# Designing a minibinder for a CYTH domain-containing protein

The target is a CYTH domain-containing protein from Actinomycetes, or possibly one domain of it: MRTEYEARILDITPAAVEQAILRSGGHRCGDTALLRRHIYPLTAGEPDGQRWLQLRSKGSGATLTVQDVNHGGIEGVGELEIGVDDYESTCQLLAAIGHEITFYQERRRTMFVLAGAKISIDQWPMIPPFLEIEADNADEVYRTAATLGFTAERVSTGGDVYQQHGIDHTAYPRLAFDETLTL

The starting minibinder: GDDYFSRVAKELIELIAEAKRRKEEDGDDNANAELIRKVRKIYFNFYVHYGDEDNSKAKEVLKLLYKILKKIKKDPDFDELLKIVKKAFEKILK

Predicted complex (target, then binder):
Amino acid sequence: MRTEYEARILDITPAAVEQAILRSGGHRCGDTALLRRHIYPLTAGEPDGQRWLQLRSKGSGATLTVQDVNHGGIEGVGELEIGVDDYESTCQLLAAIGHEITFYQERRRTMFVLAGAKISIDQWPMIPPFLEIEADNADEVYRTAATLGFTAERVSTGGDVYQQHGIDHTAYPRLAFDETLTL
Amino acid sequence: GDDYFSRVAKELIELIAEAKRRKEEDGDDNANAELIRKVRKIYFNFYVHYGDEDNSKAKEVLKLLYKILKKIKKDPDFDELLKIVKKAFEKILK
Repeated sequence: MRTEYEARILDITPAAVEQAILRSGGHRCGDTALLRRHIYPLTAGEPDGQRWLQLRSKGSGATLTVQDVNHGGIEGVGELEIGVDDYESTCQLLAAIGHEITFYQERRRTMFVLAGAKISIDQWPMIPPFLEIEADNADEVYRTAATLGFTAERVSTGGDVYQQHGIDHTAYPRLAFDETLTL
Repeated sequence: GDDYFSRVAKELIELIAEAKRRKEEDGDDNANAELIRKVRKIYFNFYVHYGDEDNSKAKEVLKLLYKILKKIKKDPDFDELLKIVKKAFEKILK
């Protein structure tokens, strides 16, 4: 059975990394995606933490998912999910029928492939952009990092990216790019 | 350490110990139901921040919380629950 290894490299310069990927024979897999999600409590009145709604952007539309804690911590098991045509219209519909948002998050991601490794340049609110490498084994992760100009000390396997920047993101009900990030 | 995973571990241990005390010392018949409610809140808050992350430690925390919820019954073994939580977080927080 296939085993995948993931690692992150923090504090990168996106243009420089993209150039390194392209010069090494890799290619970009489409445009930078804006990944958005809203979370709503499902239970009227005081939330009991059992069930909730999550709206996620997907292409030009979105997915709307009901999560029930009684179906476990295994992703997707027992979830009910549908596709909806438009993210913003779905937000407006849910608000109109009385669902108040608990949490909102944005992320940006640009995907690449280099020699079979999957590489993403990720931008999350409040922190510098970082790199993710997914490959078939740990040696390939470190070789890919080296090809892109990063020594082994830059490679992080696991951990919480926000915590690694000294940020407690759990204090923020909204993690979004409200305005242009400045130097 | 004030990382969120450590705070969750501490809170969960404290909640189980409090439920044990309420049941065994105070005879509080609501201890189990209240523990379930509080652990569900921990699950939801953790899911809000980590449920969409490709983060193996976060996935282990969600699996643990689900396991704890399943084991809480009318007369749970609180010492077993504490042992399970402590052992799991020793591995997760490594």

All structures and binding effects here are computed, and confirming them would take experiments.

## 1. D3L and Y43W

Would one anticipate weaker binding from the D3L/Y43W mutant than from its parent, the starting design?

Prediction: Yes, weaker binding is anticipated. In binder helix 2, W43 still contacts target W52 and V69, but loses G73 and the hydrogen bond to the G72 backbone. Binder Y66 also leaves target N70. These losses may outweigh a new backbone hydrogen bond from binder L3 to target Q163.

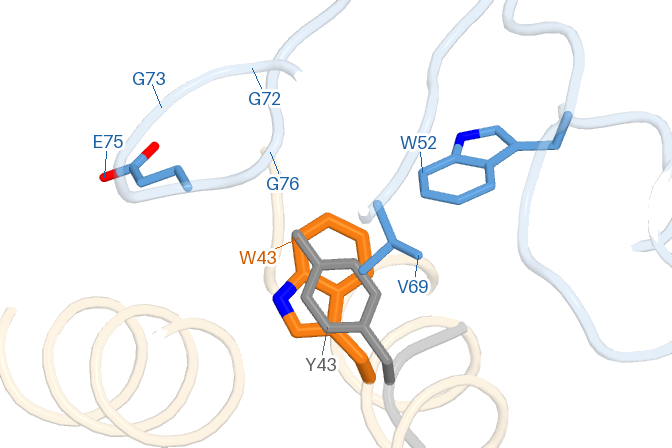
Y43W beside target W52, V69 and G72, with the old side chain gray, the new one orange and target residues blue. Each close-up shows one of several predicted models, with close polar atoms joined by dashes; some don't hold up in repeat predictions, and the text doesn't count them.

## 2. D2N and R40Y

Might D2N with R40Y make this a weaker binder?

Prediction: Not weaker; stronger, in fact. Position 2 makes no steady contact either way, which points toward Y40 in helix 2. Its ring keeps arginine's contacts with target G49 and Q50 and adds V69 and N70, while the hydrogen bond moves from Q50 to N70. This mutant becomes the parent.

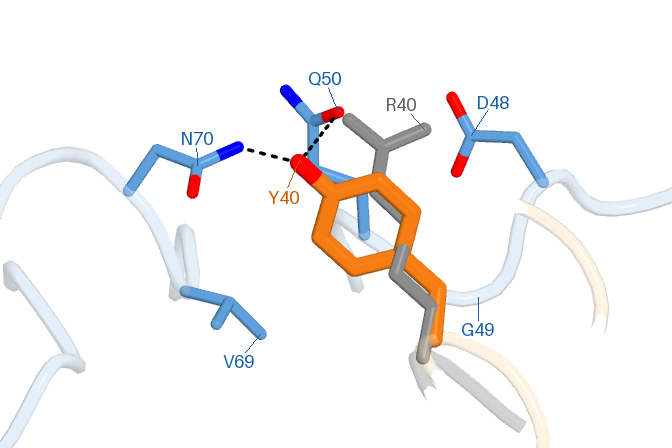
R40Y among target G49, Q50, V69 and N70.

## 3. Y40L and K41T

Would Y40L with K41T make the binder better?

Prediction: Probably not; it looks far worse. Leucine stays against target G49, Q50 and V69 but has no hydroxyl to offer N70. Next door, threonine gives up lysine's salt bridge to target E46. The binder shifts position, and either loss could contribute.

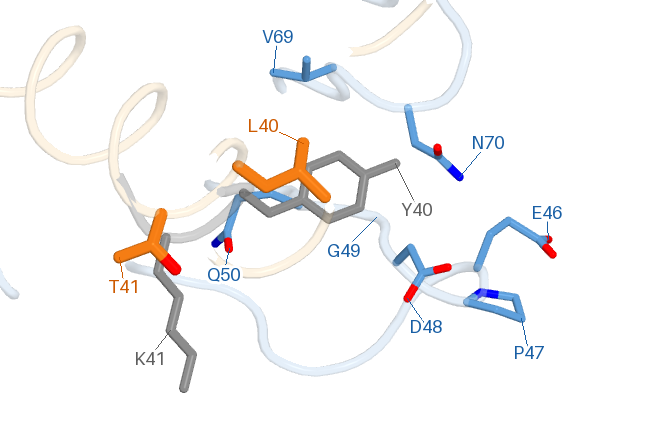
Y40L and K41T near target E46, Q50 and N70.

## 4. R37H and Y66W

Should we expect the R37H/Y66W mutant to bind less well than the parent?

Prediction: Yes, much less well, and it cannot be placed reliably on the target. Binder R37 has no steady contact in the parent, whereas Y66 in helix 3 rests against target V69 and G73. Tryptophan may be too bulky there.

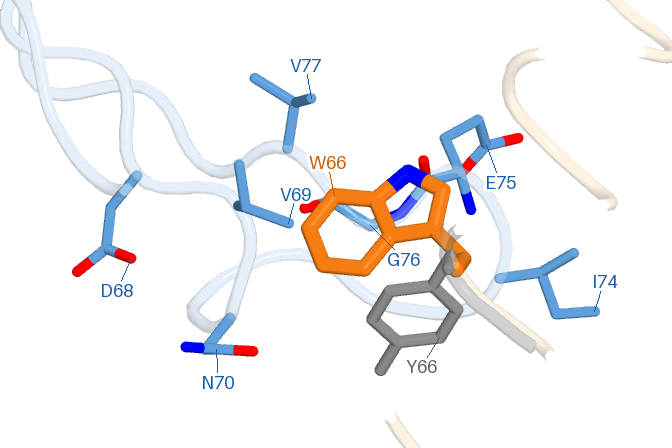
Y66W laid onto the parent's pose, near target V69, N70 and G76.

## 5. R7Y and Y47R

Do R7Y and Y47R together weaken the binder?

Prediction: Yes, greatly, leaving its binding arrangement uncertain. In the parent, R7 in helix 1 pairs with target D168, and Y47 in helix 2 lies against target W52 and Q67. The mutations remove the charge from one site and the ring from the other, so either could be responsible.

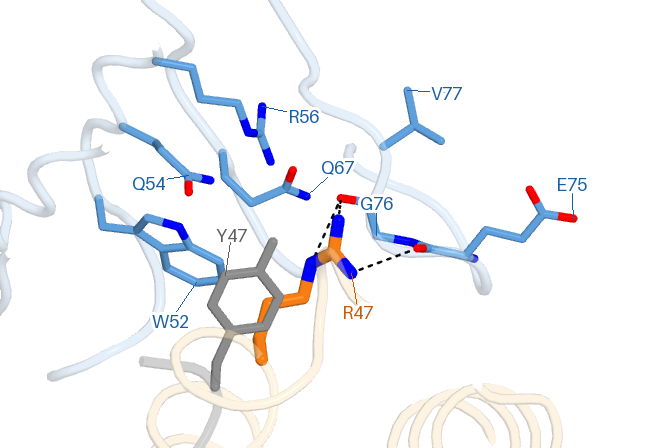
Y47R beside target W52, R56 and Q67.

## 6. Y50W and L69R

Would Y50W with L69R improve the binder?

Prediction: Probably not; it looks much worse. At the end of helix 2, tryptophan exchanges a hydrogen bond to target D160 for packing against D160 and H169. Binder R69 in helix 3 reaches target V69 and hydrogen-bonds to N70. These contacts do not explain so large a decline.

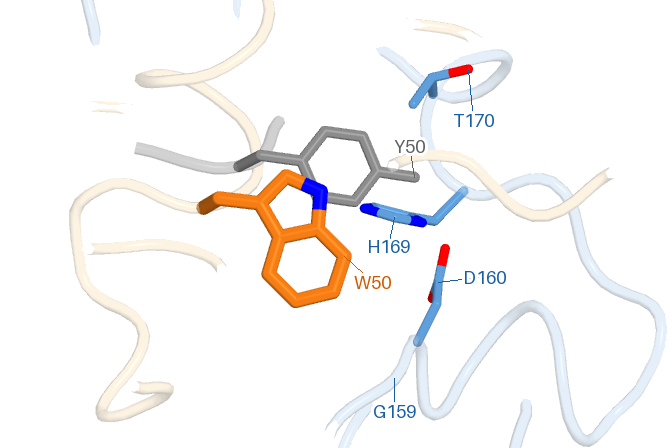
Y50W beside target D160 and H169.

## 7. Y4S and Y47L

Would one anticipate poorer binding from the Y4S/Y47L mutant?

Prediction: Yes, far poorer, with no dependable model of the complex. The binder gives up the rings that meet target T170 (from Y4) and target W52 and Q67 (from Y47). Together with mutant 5, this suggests that Y47 matters, although neither mutant isolates it.

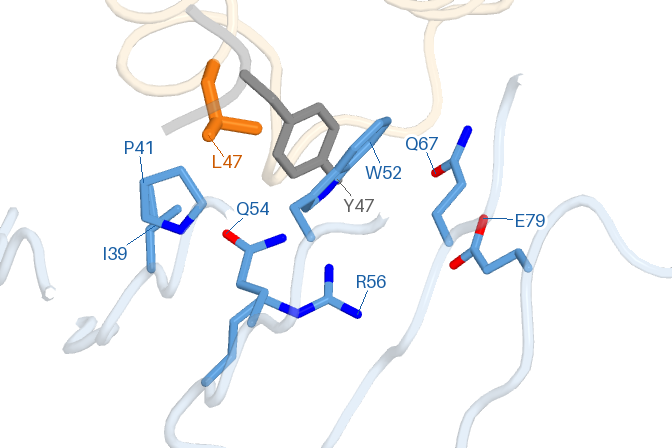
Y47L among target W52, Q54 and Q67.

## 8. Y50F and K87E

Could you tell whether Y50F with K87E makes a weaker binder?

Prediction: Not weaker, but stronger. Binder F50 trades the hydrogen bond to target D160 for packing against D160 and H169. Binder D3 and Y4 also gain contacts with target D160, though binder E53 loses its salt bridge to target R107. Since E87 in helix 4 makes no steady contact, removing the hydroxyl is the likelier cause, perhaps by letting the binder's N-terminus settle closer. Both mutations pass into the new parent.

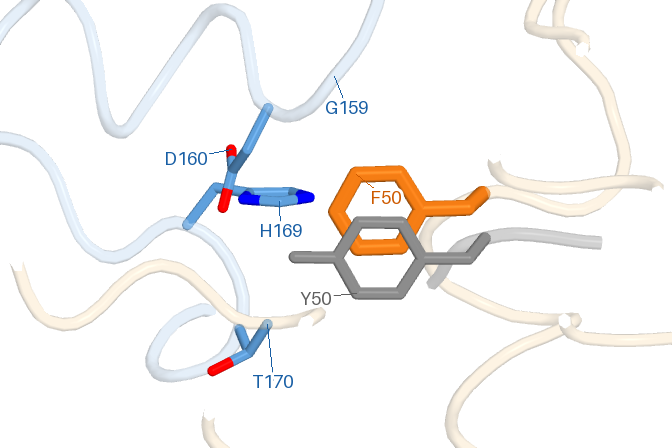
Y50F beside target G159, D160 and H169.

## 9. F5L and F44V

Would F5L with F44V make a better binder?

Prediction: Probably not; it looks far worse, and its placement is unresolved. The parent's F5 in helix 1 covers target G159 and D160, while its F44 in helix 2 nestles among target I39, P41, G49, W52 and T102. Valine probably underfills that largely nonpolar pocket, though F5L may contribute.

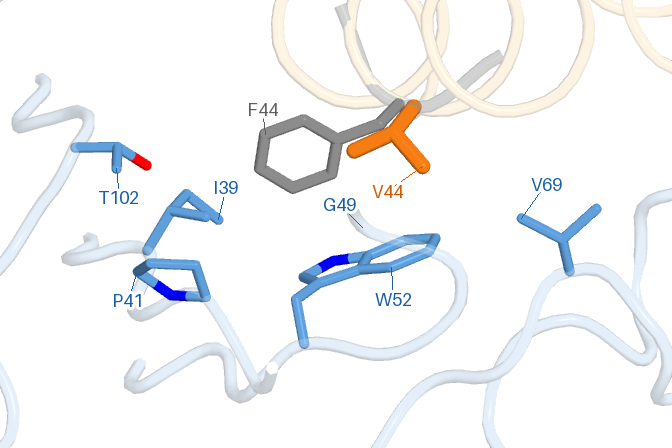
F44V among target I39, P41, W52 and T102.

## 10. Y40W and E53Q

Is the Y40W/E53Q mutant likely to bind less well than the parent?

Prediction: Yes, weaker binding is expected. Despite its larger ring, binder W40 loses target P47, G49 and the hydrogen bond to N70. In the loop after helix 2, neutral Q53 offers target R8 a hydrogen bond in place of a salt bridge.

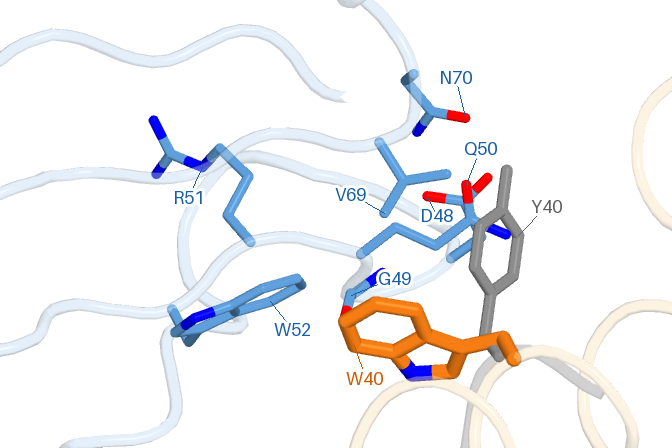
Y40W near target Q50, V69 and N70.

## 11. N2L and D52Y

Might N2L with D52Y weaken binding?

Prediction: Yes, this is a weaker binder. Position 2 only grazes target Q163 either way. The binder's loop residue D52, however, forms salt bridges with target R37, R56 and R107, whereas tyrosine merely leans on R56. Removing a negative charge from this arginine cluster is the likely cost.

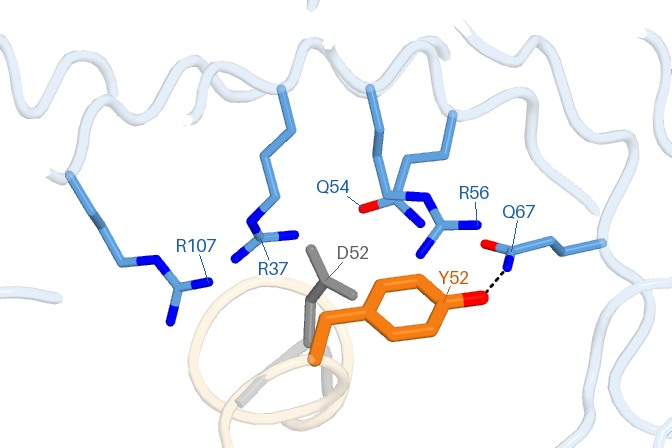
D52Y among target R37, R56 and R107.

## 12. Y43F and E53K

Would the binder benefit from Y43F and E53K?

Prediction: Probably not; it looks much worse, with no trustworthy bound structure. Lysine puts a positive charge where glutamate pairs with target R8, so repulsion is plausible. Y43F also removes a hydroxyl from the ring beside target W52, V69 and V77, and its share is unknown.

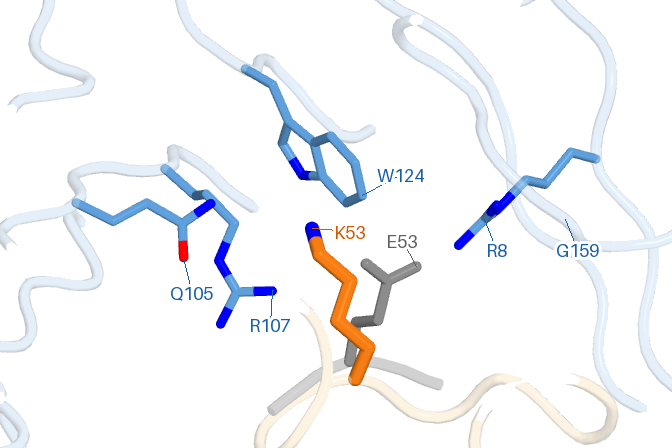
E53K laid onto the parent's pose, near target R8, R107 and W124.

## 13. S56D and L69F

Would one expect the S56D/L69F mutant to bind more weakly?

Prediction: Yes, weaker binding is anticipated. In binder helix 3, F69 makes fuller contact with target V69, but D56 brings a negative charge close to target E6. Binder D52 also loses its salt bridge to target R107. The electrostatic costs may exceed any packing gain.

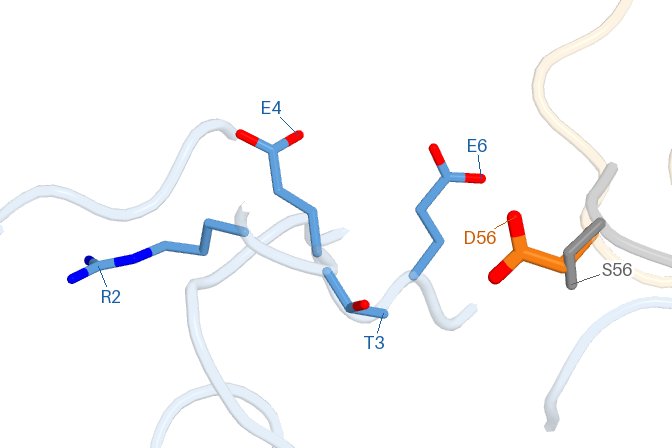
S56D near target E4 and E6.

## 14. R37H and E53M

Do R37H and E53M make this a weaker binder?

Prediction: Yes, a weaker one. Binder H37 in helix 2 now meets target P47. Methionine retains target W124 but holds R8 through a backbone hydrogen bond instead of a salt bridge, again suggesting that glutamate's charge is useful.

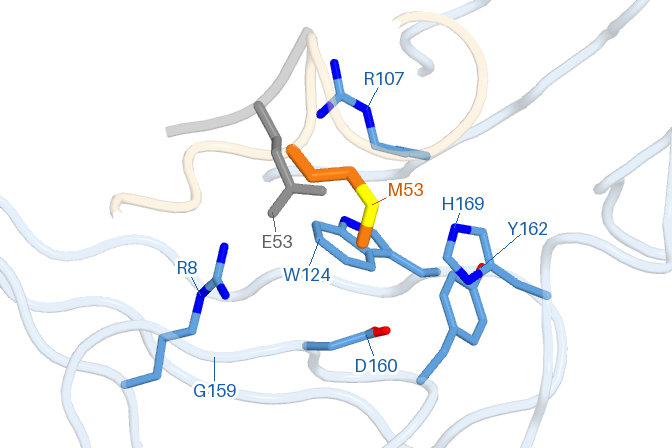
E53M beside target R8 and W124.

## 15. Y4V and Y40F

Would Y4V with Y40F be an improvement?

Prediction: Probably not; it looks worse. Binder V4 keeps its backbone hydrogen bond to target D160 but loses T170. Without a hydroxyl, binder F40 drops the bond to target N70, along with contacts to P47 and G49. That bond may help position the ring.

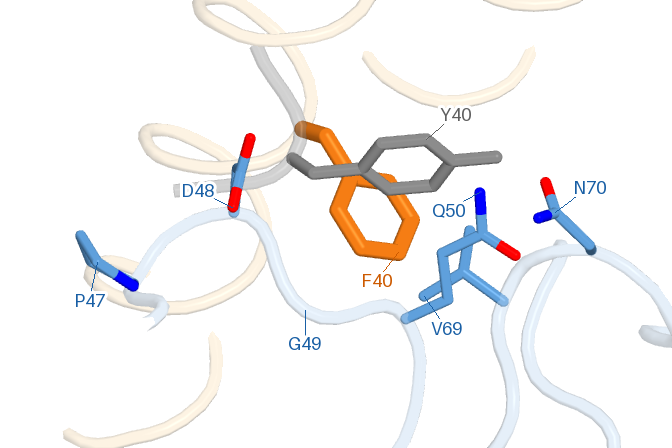
Y40F among target P47, G49, V69 and N70.

## 16. D52E and E53Y

Should one anticipate weaker binding from the D52E/E53Y mutant?

Prediction: Yes, weaker binding is expected. Binder E52 keeps the salt bridge to target R56 and gains a hydrogen bond to Q54, but loses the bridges to R37 and R107, so length seems to matter alongside charge. Binder Y53 leaves target R8 and W124 for R37 and R107.

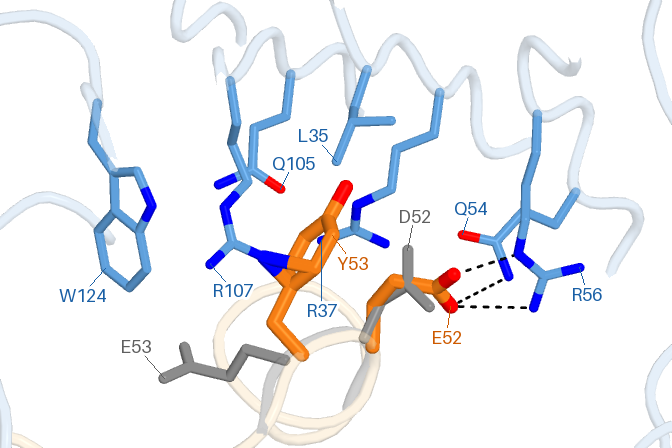
D52E and E53Y near target R37, R56 and R107.

## 17. E53S and Y66I

Might E53S with Y66I loosen the binder's hold?

Prediction: Yes, it binds more weakly. Short, neutral serine loses target R8 and W124, while isoleucine keeps target G76 and exchanges V69 for V77. Binder D3 and Y4 also lose contacts with target D160, so the cost may be spread across the interface.

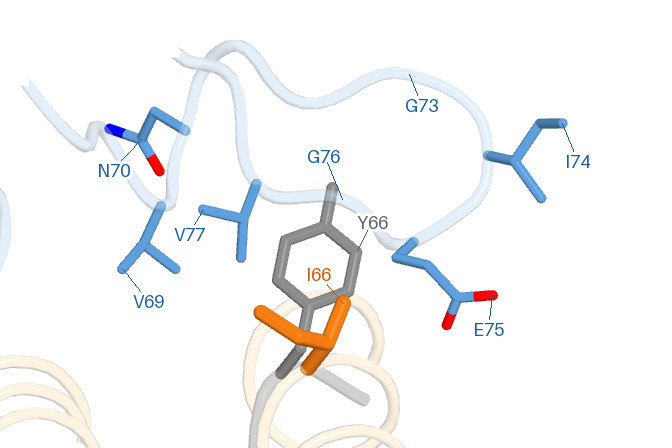
Y66I beside target V69, G76 and V77.

## 18. F50L and Y66Q

Would F50L with Y66Q make the binder better?

Prediction: Probably not; it looks worse. Leucine still meets target D160 and H169, but binder D3 and Y4 lose their contacts with that aspartate. Glutamine replaces ring packing against target V69 and G76 with a hydrogen bond to the V69 backbone. Losing either ring could be responsible.

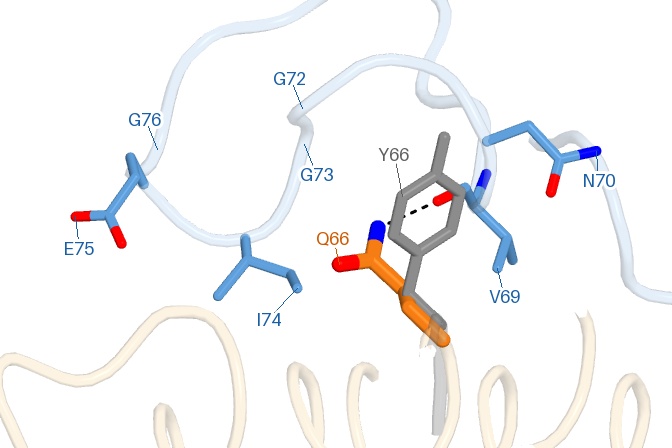
Y66Q near target V69, N70 and G76.

## What this target wants

The best design is mutant 8, which carries D2N, R40Y, Y50F and K87E. It is predicted to bind far better than the starting design, with a confidently modelled interface.

Its sequence: GNDYFSRVAKELIELIAEAKRRKEEDGDDNANAELIRKVYKIYFNFYVHFGDEDNSKAKEVLKLLYKILKKIKKDPDFDELLKIVKEAFEKILK

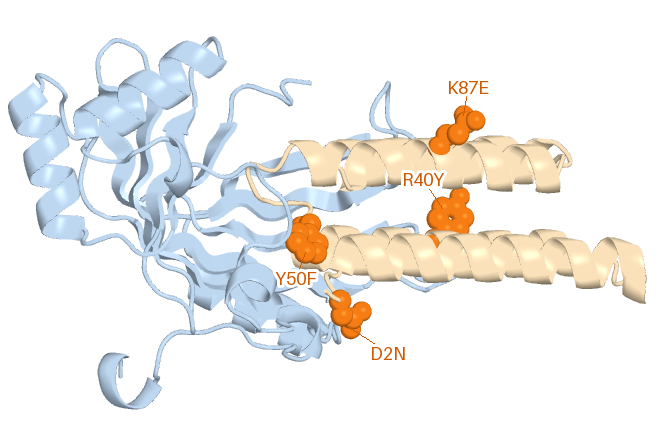
The final complex, with the target pale blue, the binder pale orange and the side chains of D2N, R40Y, Y50F and K87E as orange spheres.

The predictions favor an aromatic face on binder helix 2. Y43, F44 and Y47 gather around target W52, with Y47 also hydrogen-bonding to target Q54, R56 and Q67. The value of a hydroxyl depends on its site: tyrosine is preferred at binder position 40, where it reaches target N70, and phenylalanine at 50, against target D160 and H169. Binder Y4, F5, R7 and Y66 support the flanks.

In the loop after helix 2, the predictions favor acids: a short aspartate at 52 for target R37, R56 and R107, and a glutamate at 53 for target R8.

They disfavor shrinking the interface rings to aliphatic side chains, enlarging them to tryptophan, neutralizing or reversing those loop charges, and adding an acid near target E6. Because every mutant carries a pair of mutations, each single-position preference remains an inference.